User: The target is the lactose-specific IIa component of the PTS system from Bacillota.

Target sequence: MEGLELICFEIISSVGMARSLYIEAIQEAKVGNFEQAQELIKQGDESFTEGHHSHAKLIQQEAGGEATQMTLLLTHAEDQLMSAEAFKILSQEFMDLYKEIKK

Starting nanobody, numbered sequentially along the chain: QVQLVESGGRLVQTGGSLRLSCAASGDYRSDILWGWFRQAPGKEREFVAAIIEEDGITYYADSVAGRFTISRDNAKNTVALQMNSLKPEDTAIYYCAATLESPSFWIKLYWGQGTQVTVSS

The predicted pose of the binder on its target:
Amino acid sequence: MEGLELICFEIISSVGMARSLYIEAIQEAKVGNFEQAQELIKQGDESFTEGHHSHAKLIQQEAGGEATQMTLLLTHAEDQLMSAEAFKILSQEFMDLYKEIKK
Amino acid sequence: QVQLVESGGRLVQTGGSLRLSCAASGDYRSDILWGWFRQAPGKEREFVAAIIEEDGITYYADSVAGRFTISRDNAKNTVALQMNSLKPEDTAIYYCAATLESPSFWIKLYWGQGTQVTVSS
């Protein structure tokens, strides 16, 4: 069973990657490179899914009976997951917006 | 590509001290999180220590608290693990881990290849 801290490292890394990909996708869409932007969003979704799989390990561990101790490391992992989810949504919205602008 | 390179692992006596170092080779834009993990023969990899770049807060496993200190040297882009009062139970391969942002804004978790620490009685 993976320890809490290793799971936090995995979450921070995979959702951090997802967030970075979504931000880069917005930049590609901004200059009209929509095919590249879509590929970056796809890669972002893959990394985001990895982050959610790691996060699910915490839920499974609590179901096994041991309460998760809230630490600043865990809080940081949770806030990075939320940040990545926001950019997941925004990257699609910006993609749609730039396509509309450049018609 | 970024690689983590550990150094400093060796054979030491019980009660001794050892300093491990980890450096990221290659270009990266920023660091986010550093940590040390260890794996003894026949055991699962366990957490040792971590440092969060943003606020410098450190965390330690209960088994090493008060004996080990993680620190970061921003000028050298390295992370160190100072290990004091070493016990035979500290014998393990020590792995550096880091979450780093590449120049292309890609964020990944990197692992070193490990450095062997052996504590003899």

Advisor: Every structure and effect on binding here is computed by a predictive model, not measured.

User: The first step is W34E, in the nanobody's CDR1. What happens?

Advisor: W34 only grazes the target's F9. The substitution is predicted to leave binding about the same, so the starting design remains the current lead. E34 also grazes F9, while the binder's I57 and K108 lose contact with target L72 and M17. Side chain 34 probably contributes little to the interface.

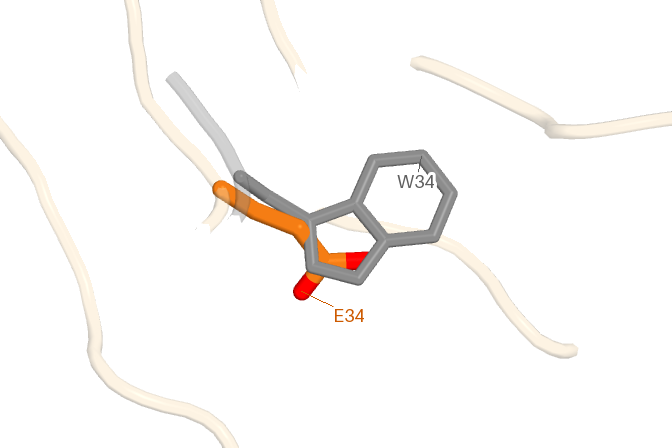
W34E, with no target residue near enough to draw; close-ups show old side chains in gray, new ones in orange and target residues in blue. Only one of the repeated predictions is pictured each time, with dashes for its possible hydrogen bonds; the text follows the consensus of the predictions, so the two can differ.

User: What about F105G in CDR3?

Advisor: F105 hydrogen-bonds through its backbone to target S20. Glycine outperforms it in silico, and this variant becomes the current lead. G105 merely brushes target M17 and S20, and the binder's K108 loses contact with M17. These contacts don't explain the gain, though the loop may settle more easily without the ring.

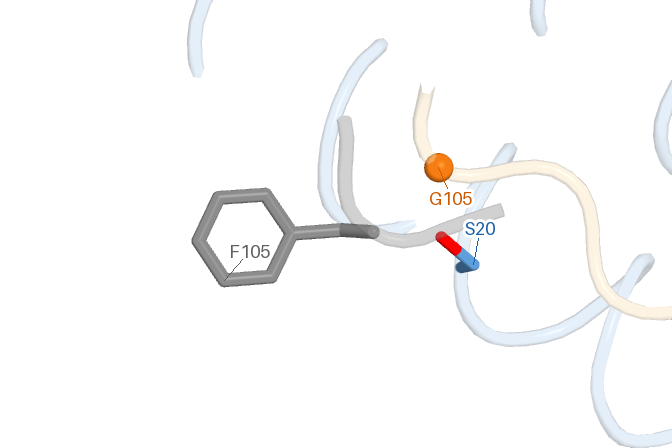
F105G beside target S20.

User: And L109Q, further along CDR3?

Advisor: L109 rests against target F9 and E10. Glutamine is expected to hurt badly, so leucine stays. The model cannot place the variant reliably, perhaps because a polar amide is a poor partner for the aromatic ring of F9.

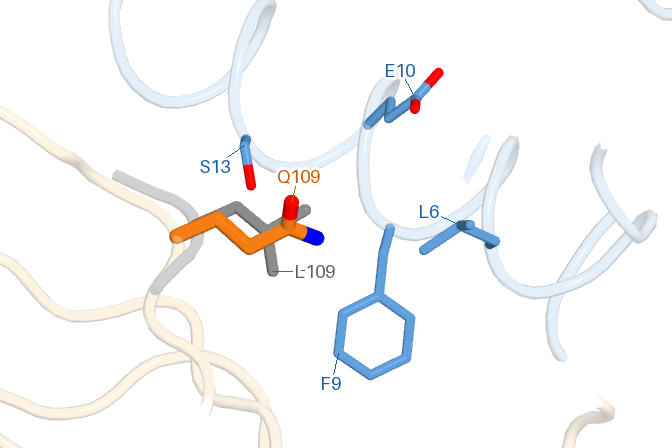
L109Q with target L6, F9, E10 and S13.

User: How does A50F in CDR2 fare?

Advisor: A50 sits against target F9. The substitution is predicted to diminish binding sharply and is dropped. No dependable binding geometry emerges. Alanine's methyl already reaches F9, so there is probably no room for a phenyl ring.

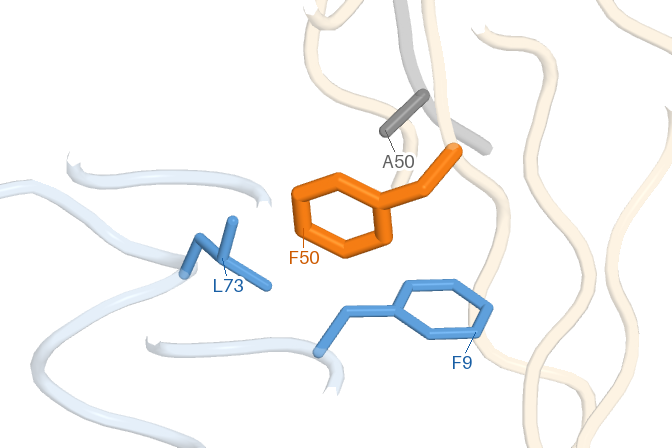
A50F with target F9 and L73.

User: What does G35Y do in CDR1?

Advisor: G35 makes only glancing contact with target F9. Tyrosine underperforms by a wide margin in silico and is not kept. The complex becomes uncertain; glycine may leave a space for F9 that tyrosine would fill.

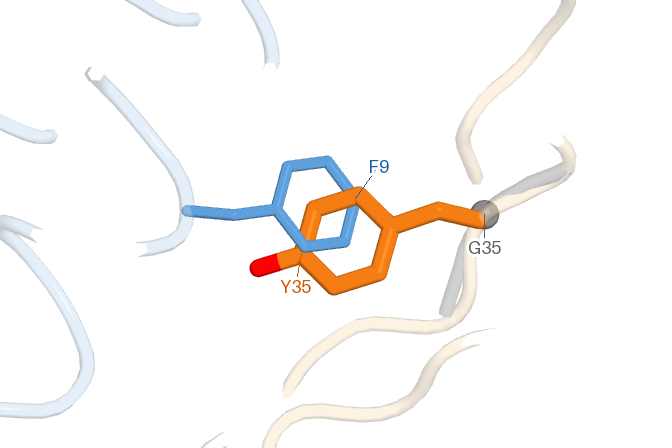
G35Y laid onto the earlier design's pose, with target F9.

User: Suppose Y59F in CDR2 is combined with L109R.

Advisor: In the current lead, Y59 leans on target T71, and L109 on F9 and E10. The pair is expected to hurt greatly and is discarded. No trustworthy pose results, and the two effects can't be separated. A charge beside F9 could be costly despite the nearby acidic E10, which would fit the L109Q result.

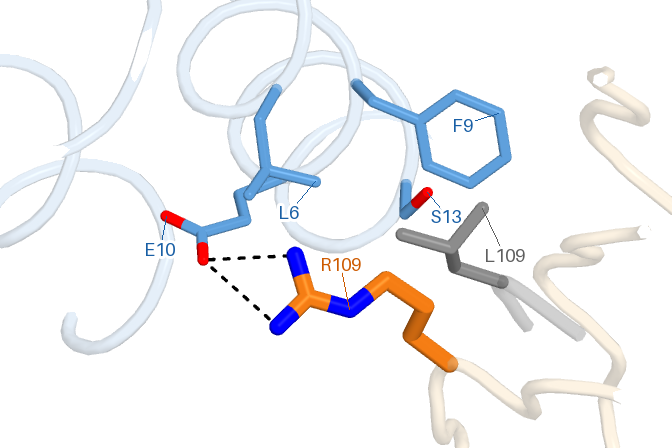
L109R with target L6, F9, E10 and S13.

User: What about proline at position 35, G35P?

Advisor: The glycine there just skims target F9. A steep fall in binding is predicted, so G35 remains. The variant has no reliable placement. Like tyrosine, proline adds bulk near F9, and it may also distort the backbone.

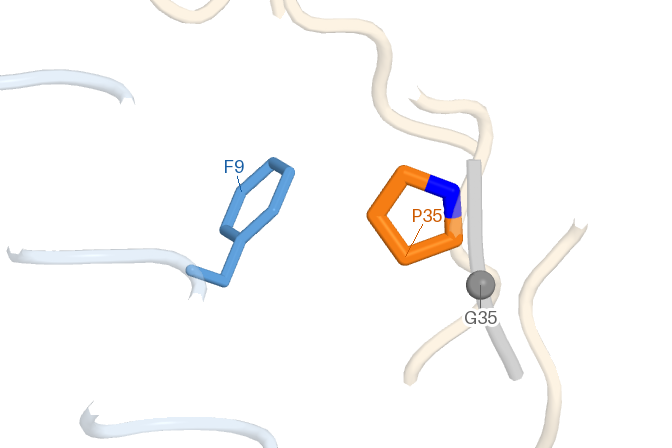
G35P next to target F9.

User: How do T99L and L109M do together in CDR3?

Advisor: T99 lies against target S13 and hydrogen-bonds to it, while L109 meets F9 and E10. This variant underperforms in silico and is set aside. Its pose is uncertain. Both new side chains are hydrophobic, so shape may matter as well, but neither substitution can be blamed individually.

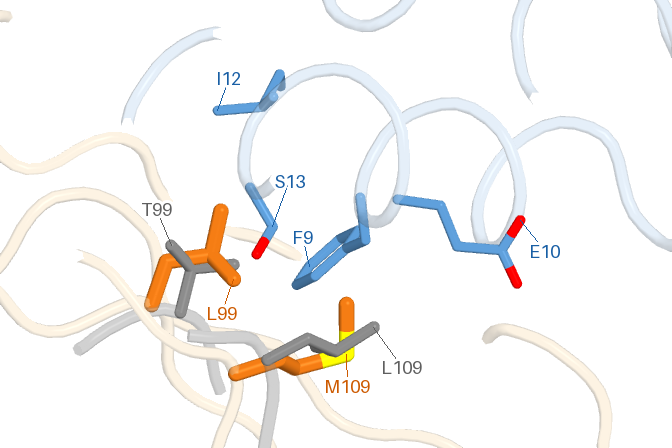
T99L and L109M with target F9, E10, I12 and S13.

User: And W106G, also in CDR3?

Advisor: W106 lies against target M17. Removing its side chain is expected to hurt, so the current lead stands. G106 keeps no consistent contact with the target, and the binder's E44 loses a hydrogen bond to the backbone of target M1. Leaving M17 uncovered, or loosening the loop with adjacent glycines, could account for this.

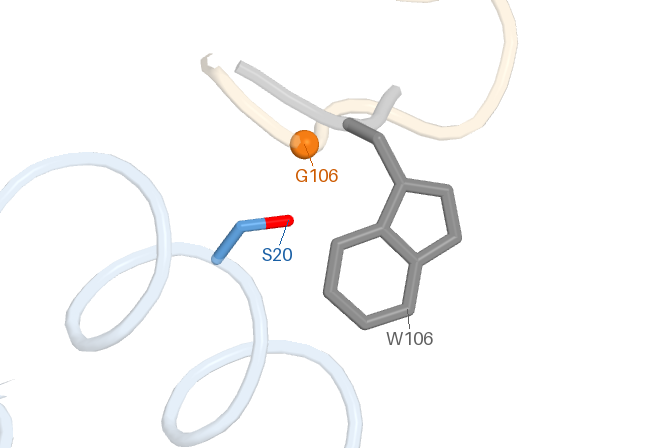
W106G near target S20, with the old binder laid onto the new pose.

User: What happens with T99V?

Advisor: T99 both touches and hydrogen-bonds to target S13. Valine is predicted to boost binding and joins G105 in the current lead. V99 still rests on S13, without the hydrogen bond. It has nearly threonine's shape, with a methyl replacing the hydroxyl, which may suit the hydrophobic neighborhood of target F9 and I12.

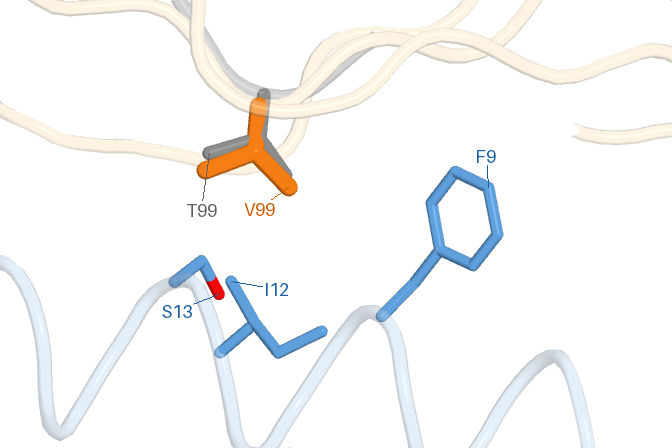
T99V with target F9, I12 and S13.

User: What comes of I107E in CDR3?

Advisor: I107 nestles against target S13, G16 and M17. Glutamate underperforms heavily in silico and is not adopted. E107 keeps the G16 contact and forms a salt bridge with target R19. The binder's G105 gains a backbone hydrogen bond to S20, and W106 touches target L21 and hydrogen-bonds to E24. These additions apparently cannot replace the close nonpolar fit against S13 and M17.

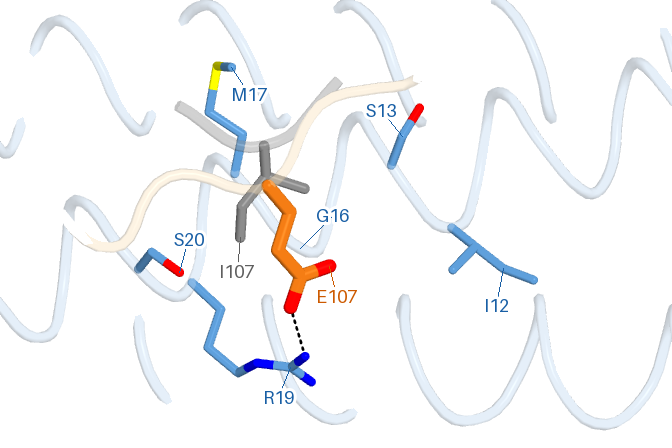
I107E with target S13, G16, M17, R19 and their neighbors.

User: And its neighbor, with K108G?

Advisor: K108 has only marginal contact with target S13. The substitution is expected to make little difference, so lysine stays. G108 is just as marginal, suggesting that neither the charge nor the length matters much here.

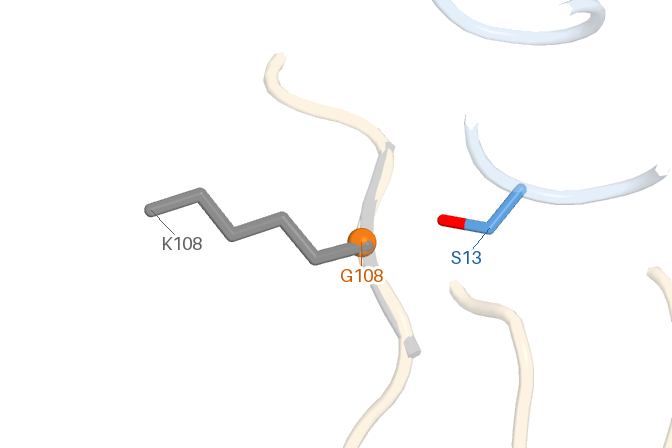
K108G near target S13.

User: How about W106A together with I107V?

Advisor: W106 covers target M17, and I107 meets S13, G16 and M17. The pair is expected to help, and both enter the current lead. A106 and V107 preserve those contacts. The binder's I52 and I57 now reach target L73 and L72 respectively, and G105 gains a backbone hydrogen bond to S20. Smaller nonpolar side chains may let the nanobody sit closer, though the credit can't be divided between them.

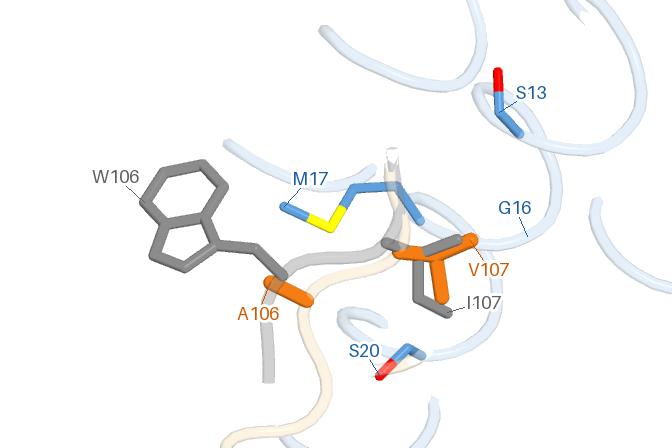
W106A and I107V with target S13, G16, M17 and S20.

User: Back in CDR1, what does W34M do?

Advisor: W34 still only brushes target F9. Methionine performs about equally in silico and is not carried forward. It brushes F9 too, while the binder's I52 loses contact with L73. Together with W34E, this suggests a tolerant position.

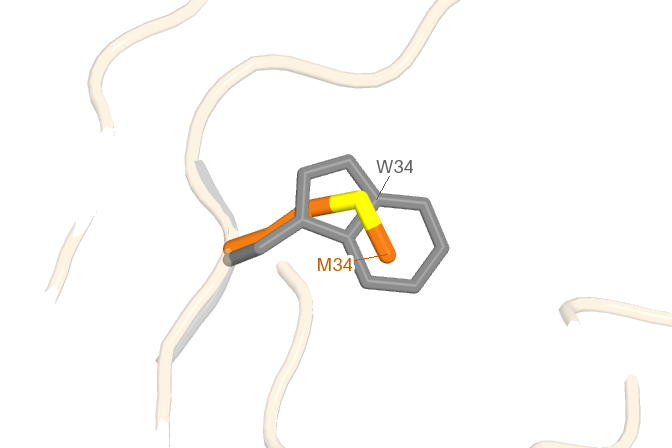
W34M, with no target residue close enough to draw.

User: What about I32E in CDR1 plus S102T in CDR3?

Advisor: I32 grazes target I12, and S102 has no persistent target contact. Predicted binding hardly moves, and the current lead is unchanged. E32 skims target I12, H76 and Q80, while T102 makes no lasting contact. The binder's V99 picks up I12, and I52 loses L73. Both substituted positions seem peripheral.

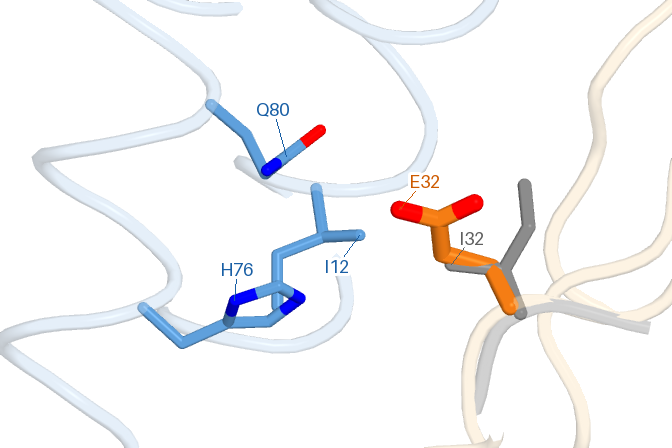
I32E with target I12, H76 and Q80.

User: And L33Y in CDR1 with V99L?

Advisor: L33 bridges target F9 and L73, and V99 sits on S13. This combination is predicted to diminish binding severely, so neither is kept. The model finds no convincing arrangement. Either larger side chain could crowd the interface; leucine at 99 also appears in the earlier underperforming pair, but is never tested alone.

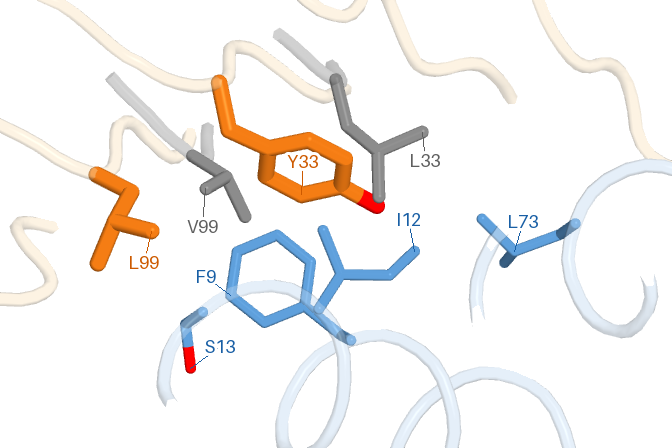
L33Y and V99L with target F9, I12, S13 and L73.

User: What do G35K and V107I do together?

Advisor: G35 lightly touches target F9, and V107 contacts S13, G16 and M17. The pair is expected to hurt substantially and is rejected. The pose is unreliable. Lysine is the likelier cause, since the other replacements of G35 also fare poorly and earlier leads accommodate I107, but this step doesn't isolate it.

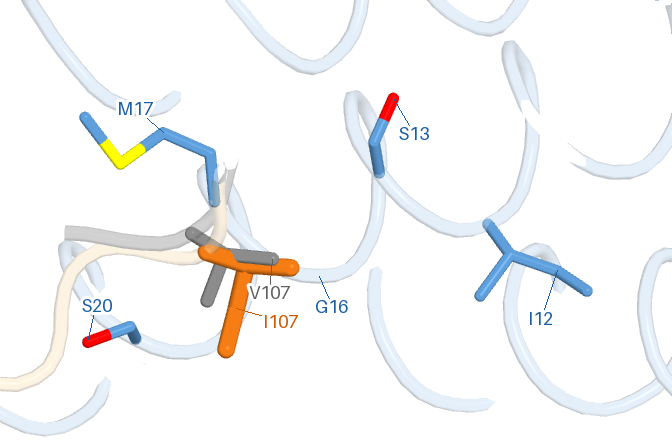
V107I laid onto the earlier design's pose, with target I12, S13, G16, M17 and S20.

User: Which design comes out best overall?

Advisor: The one carrying T99V, F105G, W106A and I107V. It far outperforms the starting nanobody in silico, with moderate confidence in its predicted interface.

Final sequence: QVQLVESGGRLVQTGGSLRLSCAASGDYRSDILWGWFRQAPGKEREFVAAIIEEDGITYYADSVAGRFTISRDNAKNTVALQMNSLKPEDTAIYYCAAVLESPSGAVKLYWGQGTQVTVSS

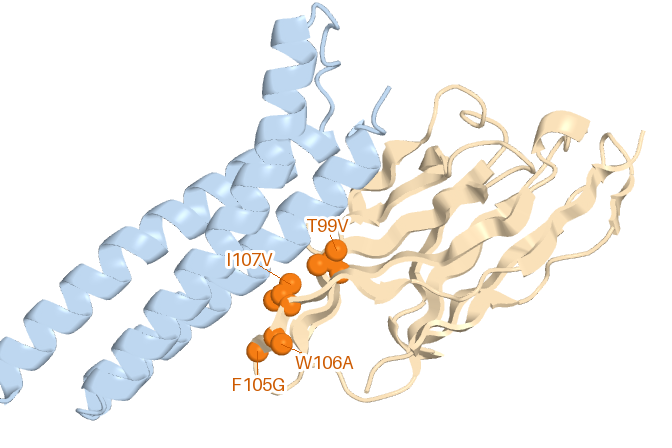
The whole final complex, with the target pale blue, the binder pale orange and side chains that differ from the start as orange spheres.

User: What does this target want from a binder?

Advisor: The predictions favor a close, mostly nonpolar fit around the target's helical F9. The binder's L33, F37, A50, A97 and L109 surround it, and F37 and W111 cover target L6. They favor keeping glycine at 35, alanine at 50 and leucine at 109.

Along the same helix, the predictions favor compact CDR3 residues: V99 against target S13, V107 across S13, G16 and M17, A106 on M17, and G105 offering its backbone to S20. Elsewhere, the binder's L33, I52 and I57 supply aliphatic contacts to the target patch of L72, L73 and H76, while F47 meets E5 and Y59 meets E5 and T71.

Binder positions 34 and 108, and probably 32 and 102, appear tolerant. The predictions argue against added bulk near target F9, a polar side chain at binder position 109, stripping 106 down to glycine, and trading the nonpolar fit at 107 for a salt bridge.